Side-chain requirements for a minibinder to a PepSY domain-containing protein

The binding site on this PepSY domain-containing protein from Aquificaceae mixes aliphatic and aromatic side chains with lysine, arginine and glutamate. A binder has to cover the nonpolar surface while leaving nearby charges and backbone groups either paired or in water. The starting design is a helical minibinder of 87 residues. All structures and binding effects described here are model predictions, and experiments might show otherwise.

Target sequence: MKVLVILLFASLSFAGSYHDCIRNAVAIERAIEVARDYVGKPFKVWIGQSKRTGECYWKVNGTEGYIILKAETGEIIKFYRNR

Starting binder sequence: SEEFKELFEFLKYVYGMLLVVKKLVIEKTGDERTIDTLETLIEIHEEAQKYMDENENNMDDDEMGSILSMVLAIKASLISILEELGA

The binder meets the target mainly through helices 2 and 3. On helix 2, T37, T40, L41 and I44 cover a patch that includes target I28, I32, P42 and F43, while binder R33 and E43 form salt bridges with target E33 and K41. Helix 3 lies against target F9, Y18, I22, W46 and W58. Each design is compared with its parent, the best design up to that point, and its substitutions are carried forward only if it becomes the new parent.

(1) T40Y/E47F/A73L is predicted to impair binding severely. In the parent, T40 on helix 2 rests against target I32 and hydrogen-bonds to target R36, E47 grazes target F43, and A73 on helix 3 fits against target I28 and W58. The design cannot be placed reliably on the target. Larger side chains may crowd the sites at 40 and 73, but the effects of the substitutions cannot be separated.

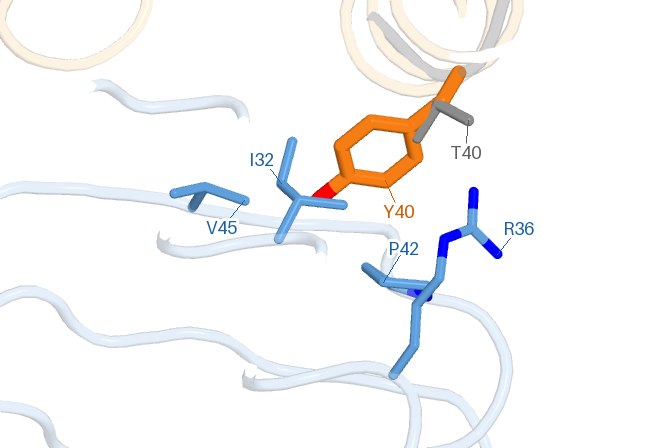
T40Y is laid onto the parent's pose near target I32, R36, P42 and V45, with the old side chain gray, the new one orange and target residues blue. Throughout, dashed lines are the polar contacts of just the one model drawn; a bond that most other predictions lack is treated as absent in the text.

(2) A76G, on helix 3, is predicted to impair binding greatly. A76 makes only marginal contact with target I22, yet with glycine no dependable complex emerges. Glycine removes a methyl group and favors helices much less than alanine does, so the cost may lie partly in a less stable helix 3.

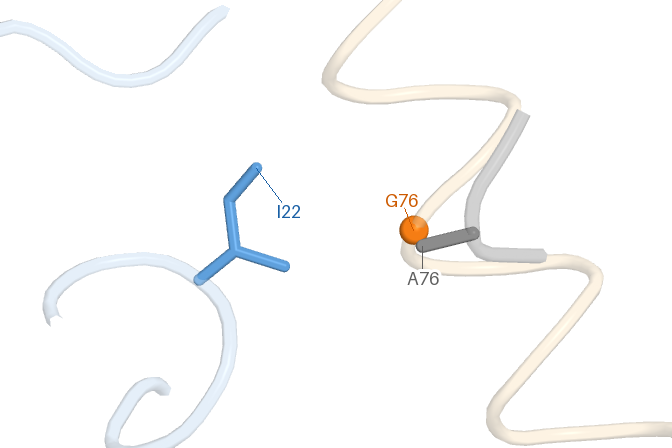
A76G is shown beside target I22.

(3) For E43L/L68M/S77E, the prediction is strongly impaired binding. The parent pairs E43 with target K41, sets L68 against target F9 and hydrogen-bonds S77 to target E29. Leucine cannot keep the salt bridge, and glutamate at 77 would bring like charges together. Either could contribute, although the design's position on the target is too uncertain to tell.

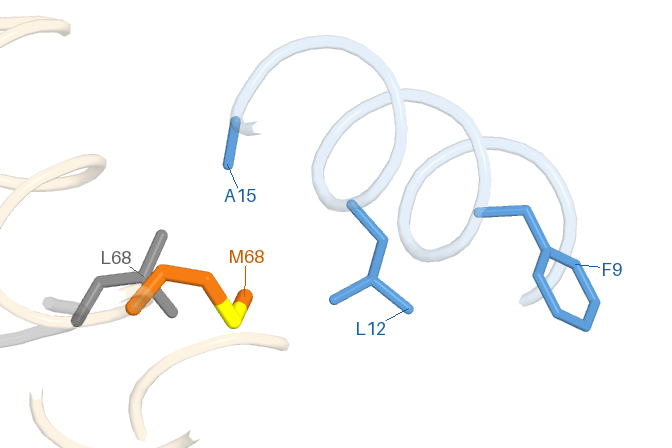
L68M is shown with target F9, L12 and A15.

(4) The single substitution I44E is predicted to impair binding severely. I44, on helix 2, lies against the rings of target P42 and F43, and its replacement leaves no well-defined complex. A carboxylate here would probably have to shed water without finding a polar partner.

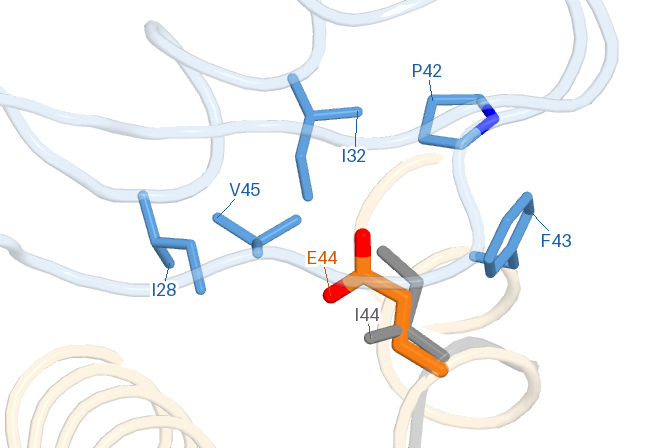
I44E is laid onto the parent's pose among target I28, I32, P42, F43 and V45.

(5) F10L/E43Q/M70I is predicted to impair binding. In the parent, F10 on helix 1 has no persistent contact, M70 on helix 3 brushes target I28 and V45, and E43 pairs with target K41. Glutamine gives up that charge pairing, and β-branched isoleucine may suit the helix less well than methionine. With no reliable placement for the design, the cause remains open.

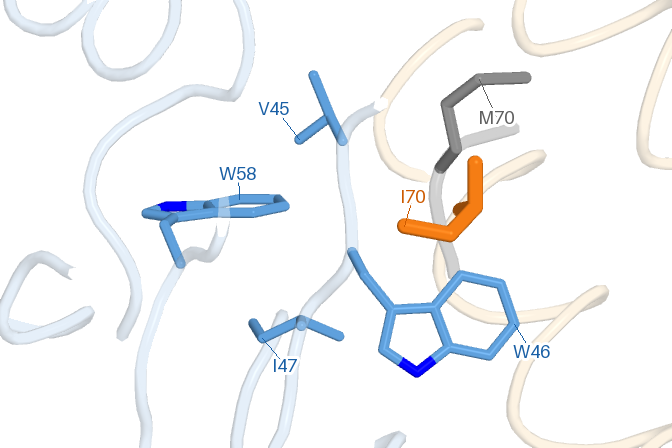
M70I is shown with target V45, W46, I47 and W58.

(6) With L41S/S69A/L72F, predicted binding is greatly impaired. The parent's L41 covers target I28 and I32, and its L72 meets target I22. Binder S69 sits against target Y18 and hydrogen-bonds to the backbone of target I47, a strand residue. The new contacts are unresolved, but the design loses nonpolar surface, drops a hydroxyl and adds a bulky ring, any of which could be costly.

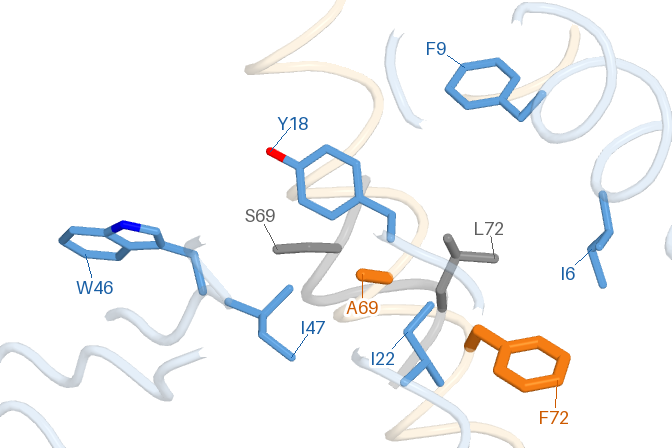
S69A and L72F are shown with target I6, F9, Y18, I22, W46 and I47.

(7) E6V/R33I/L72I is expected to impair binding. E6, on helix 1, has no regular partner in the parent, whereas R33 pairs with target E33 and L72 contacts target I22. Isoleucine removes the charge at 33 and moves the side-chain branch closer to the backbone at 72. Both are plausible causes, though the modelled complex is too uncertain to distinguish them.

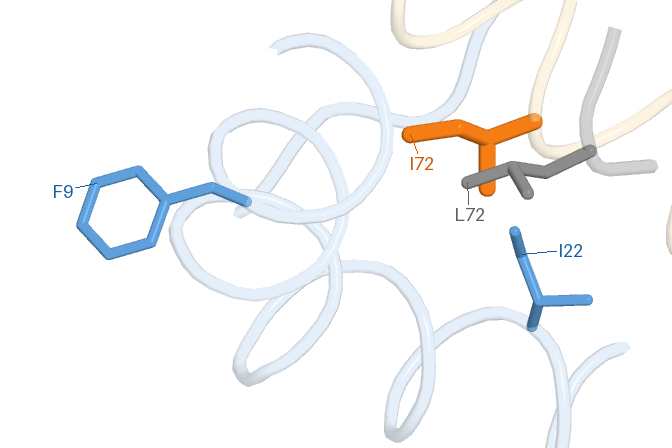
L72I is shown with target F9 and I22.

(8) F10Y/S69N/L72F impairs binding in the prediction. F10 has no lasting target contact in the parent, while S69 engages target Y18 and I47 and L72 meets target I22. Asparagine can hydrogen-bond, but may be too long to reproduce serine's approach to the target backbone. The design has no trustworthy pose, and either aromatic substitution could also be responsible.

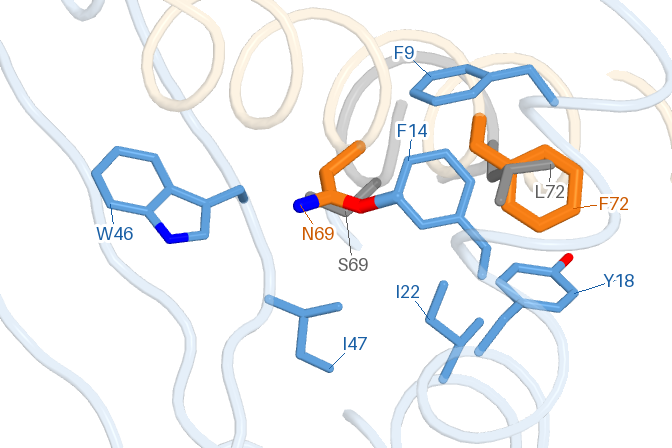
S69N and L72F are shown with target F9, F14, Y18, I22, W46 and I47.

(9) L68K/S69A/S77T, all on helix 3, is predicted to impair binding. Lysine brings a charge to where leucine meets target F9, and alanine lacks a hydroxyl for the backbone of target I47. Threonine retains a hydroxyl that might still reach target E29. No dependable arrangement emerges, so the loss cannot be assigned to one substitution.

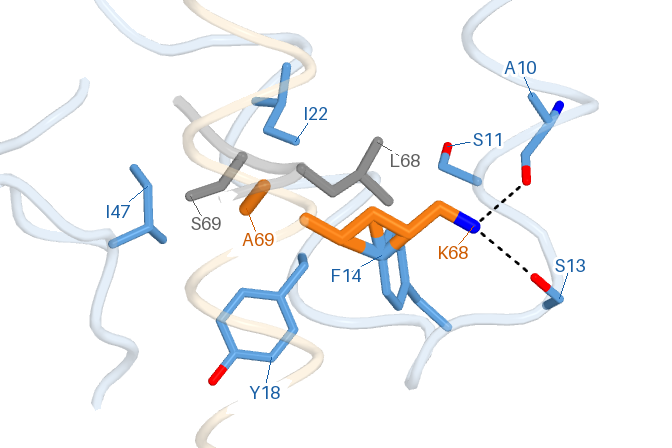
S69A and L68K are shown with target A10, S11, S13, F14, Y18, I22 and I47.

(10) K75E, on helix 3, is predicted to improve binding greatly, and this design becomes the parent. Neither lysine nor glutamate at 75 makes a consistent target contact, so direct interactions do not explain the gain. Elsewhere on the helix, L68 gains contact with target A15 and S69 settles against target I47. The charge reversal may act indirectly, through overall electrostatics or the seating of helix 3.

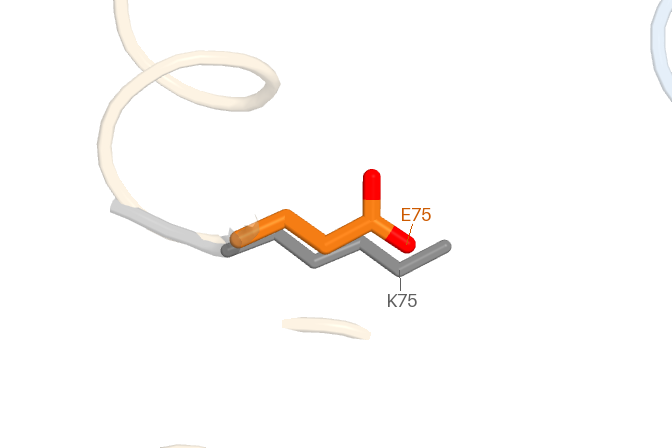
K75E is shown with no target residue close enough to be drawn.

(11) E3F, on helix 1, is predicted to impair binding severely. E3 has no regular target partner, whereas the new phenylalanine lies against target F14. Meanwhile, binder I44 loses a contact that it makes with target I32 in the current parent. These small changes do not readily explain so large an effect, but they show that an added aromatic contact need not help.

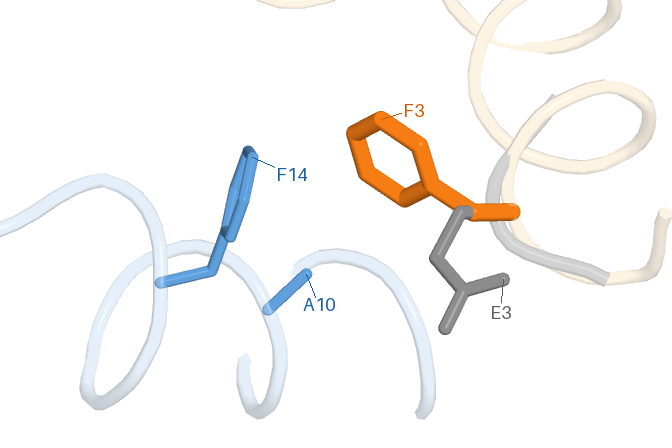
E3F is shown with target A10 and F14.

(12) For E43D/S69V/L72M, predicted binding is strongly impaired. D43 keeps the salt bridge to target K41. V69 contacts target Y18, I22 and I47 but loses the backbone hydrogen bond, and M72 leaves target I22 and only skims target H19. The binder shifts: helix 2 gains contacts with target I32, R36 and P42, while its S66, L68 and A73 lose target W46, A15 and W58, respectively. The gains on helix 2 apparently cannot offset the disturbance of helix 3.

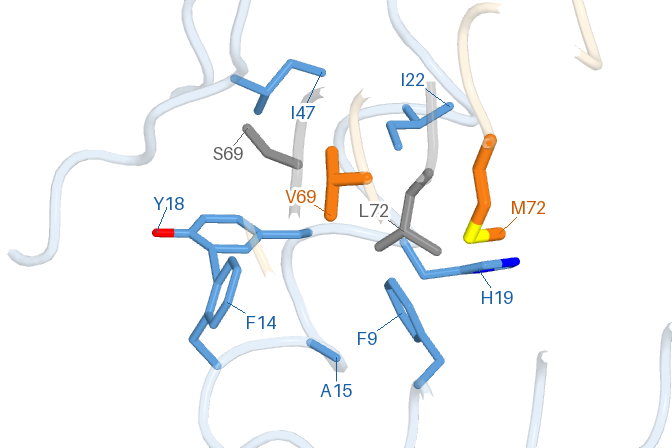
S69V and L72M are shown with target F9, F14, A15, Y18, H19, I22 and I47.

(13) I44E/E47R/D61S is predicted to impair binding greatly. The parent's I44 nestles among target I32, P42 and F43, while E47 and D61 only graze target F43 and F14, respectively. The design cannot be positioned with confidence. Given design 4, a charge at 44 may be enough to explain the result, which says little about the other substitutions.

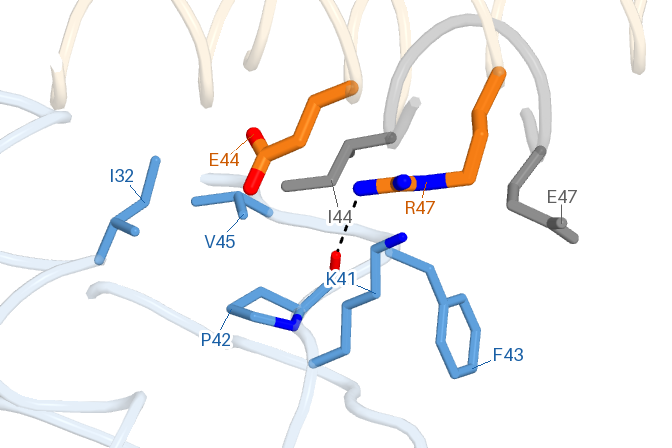
I44E and E47R are shown with target I32, K41, P42, F43 and V45.

(14) S66E is predicted to improve binding and joins K75E in the parent. S66, on helix 3, rests against target W46. Glutamate keeps that contact and also reaches target K44, lying along it and forming a salt bridge. Contact with target I32 passes from binder I44 to L41. The benefit probably comes from adding a complementary charge without sacrificing the existing packing at 66.

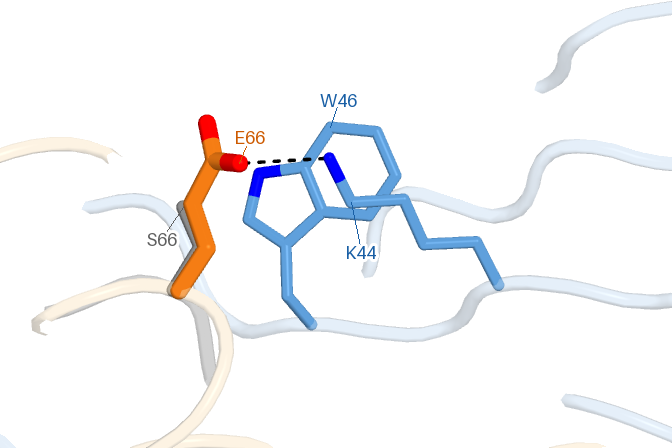
S66E is shown with target K44 and W46.

(15) With S69F, the model predicts severely impaired binding. Serine fits against target Y18 and I47 and hydrogen-bonds to the latter's backbone, whereas the phenylalanine design has no well-defined placement. This substitution isolates position 69, where alanine, asparagine and valine also appear in poorer designs. Together they suggest a need for both small size and a hydroxyl.

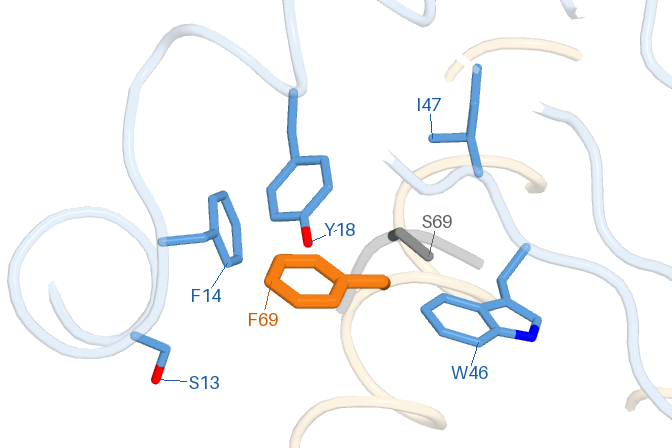
S69F is shown with target S13, F14, Y18, W46 and I47.

(16) E3Q leaves predicted binding essentially unchanged, and the parent is retained. Neither side chain holds a target contact from this helix 1 position, and contact with target I32 passes back from binder L41 to I44. The negative charge at 3 appears dispensable, so its removal is unlikely to explain design 11.

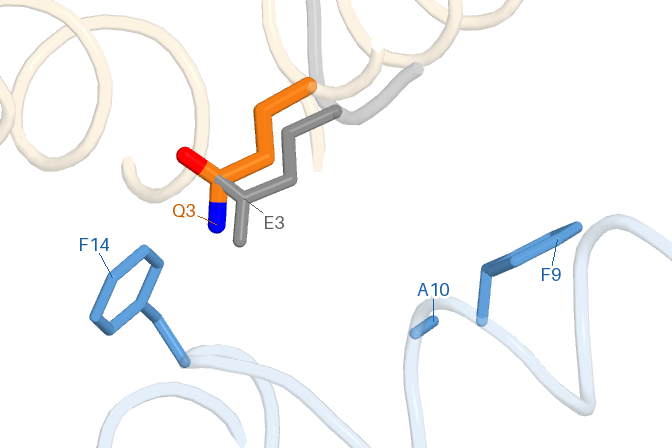
E3Q is shown with target F9, A10 and F14.

(17) T34R/E47L/S77L is predicted to improve binding, and all three substitutions enter the parent. On helix 2, T34 has no regular partner, but R34 forms a salt bridge with target E29, and L47 lies against target F43, which glutamate only brushes. On helix 3, L77 trades serine's hydrogen bond to target E29 for packing against target I28 and E29. The binder shifts, bringing its E6, T37 and T40 against target L8, I32 and P42, respectively. Arginine may take over the polar role of S77 while the leucines extend nonpolar coverage, but no substitution can be credited alone.

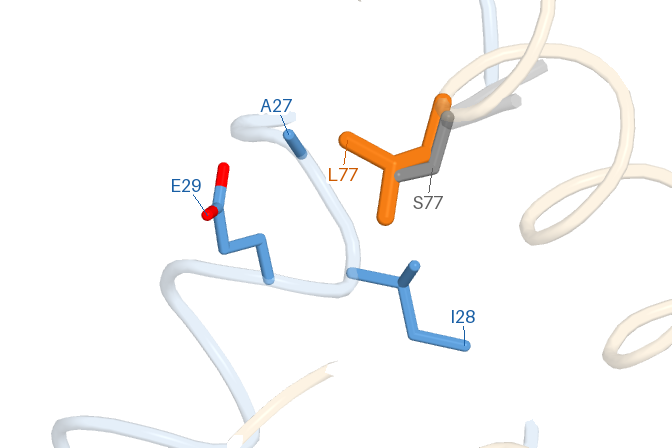
S77L is shown with target A27, I28 and E29.

(18) E3R has no appreciable effect on predicted binding and is not kept. In this parent E3 lightly touches target L12, S13 and F14, and arginine makes fuller contact with target F14. Position 3 thus appears to accept polar side chains regardless of charge, and neither arginine nor phenylalanine brings a benefit by reaching that ring.

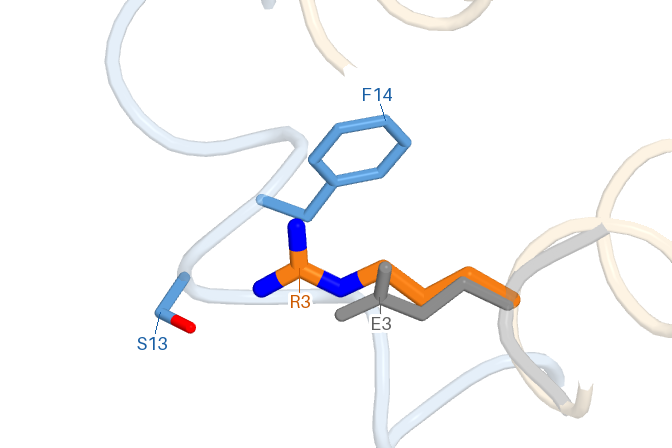
E3R is shown with target S13 and F14.

(19) With G65A, on helix 3, predicted binding stays about the same, and the parent stands. The backbone of G65 hydrogen-bonds to target Y18. Alanine instead rests against that residue, and binder E6 loses contact with target L8. The added packing and helix preference of alanine may roughly balance what is lost.

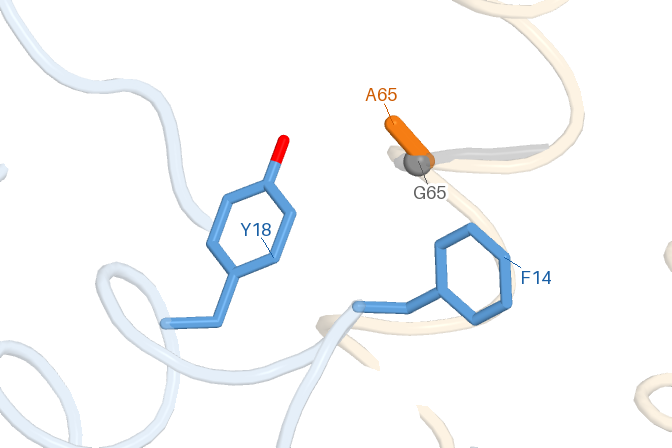
G65A is shown with target F14 and Y18.

The best design overall is design 17, which carries T34R/E47L/S66E/K75E/S77L. Its interface is modelled with confidence, and it is predicted to bind far better than the starting design.

Final binder sequence: SEEFKELFEFLKYVYGMLLVVKKLVIEKTGDERRIDTLETLIEIHELAQKYMDENENNMDDDEMGEILSMVLAIEALLISILEELGA

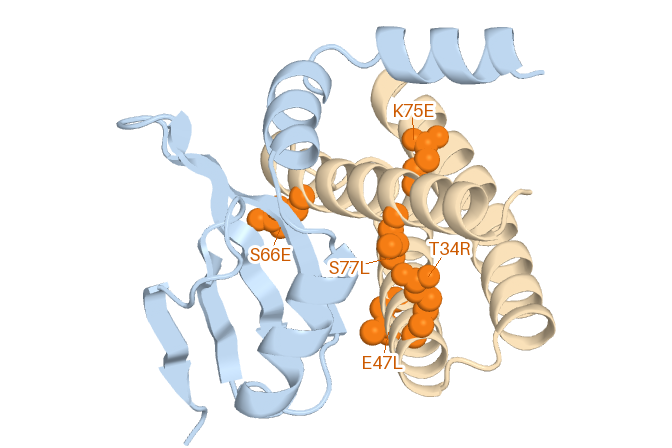
The final complex is shown with the target pale blue, the binder pale orange and the side chains that differ from the start as orange spheres.

The predictions favor a binder that covers this target's nonpolar surface with aliphatic side chains from helices 2 and 3. Binder L41, I44 and L47, assisted by T37 and T40, span target I28, I32, P42, F43 and V45. Binder L68, L72, A73 and L77 cover target F9, A15, Y18, I22, I28 and W58, and helix 1 adds contacts near the target's N terminus. Single substitutions give the clearest support for a nonpolar residue at 44, alanine over glycine at 76, and serine at 69, where it can hydrogen-bond to the target backbone.

Around this core, the predictions favor complementary charges: binder R33 and R34 opposite target E33 and E29, and binder E43 and E66 opposite target K41 and K44. They also strongly prefer glutamate to lysine at 75, although it has no direct partner. They disfavor a carboxylate at 44 and phenylalanine at 3 or 69. Enlarging residues 40 and 73 or replacing L72 also looks unfavorable, though that evidence comes only from combined substitutions.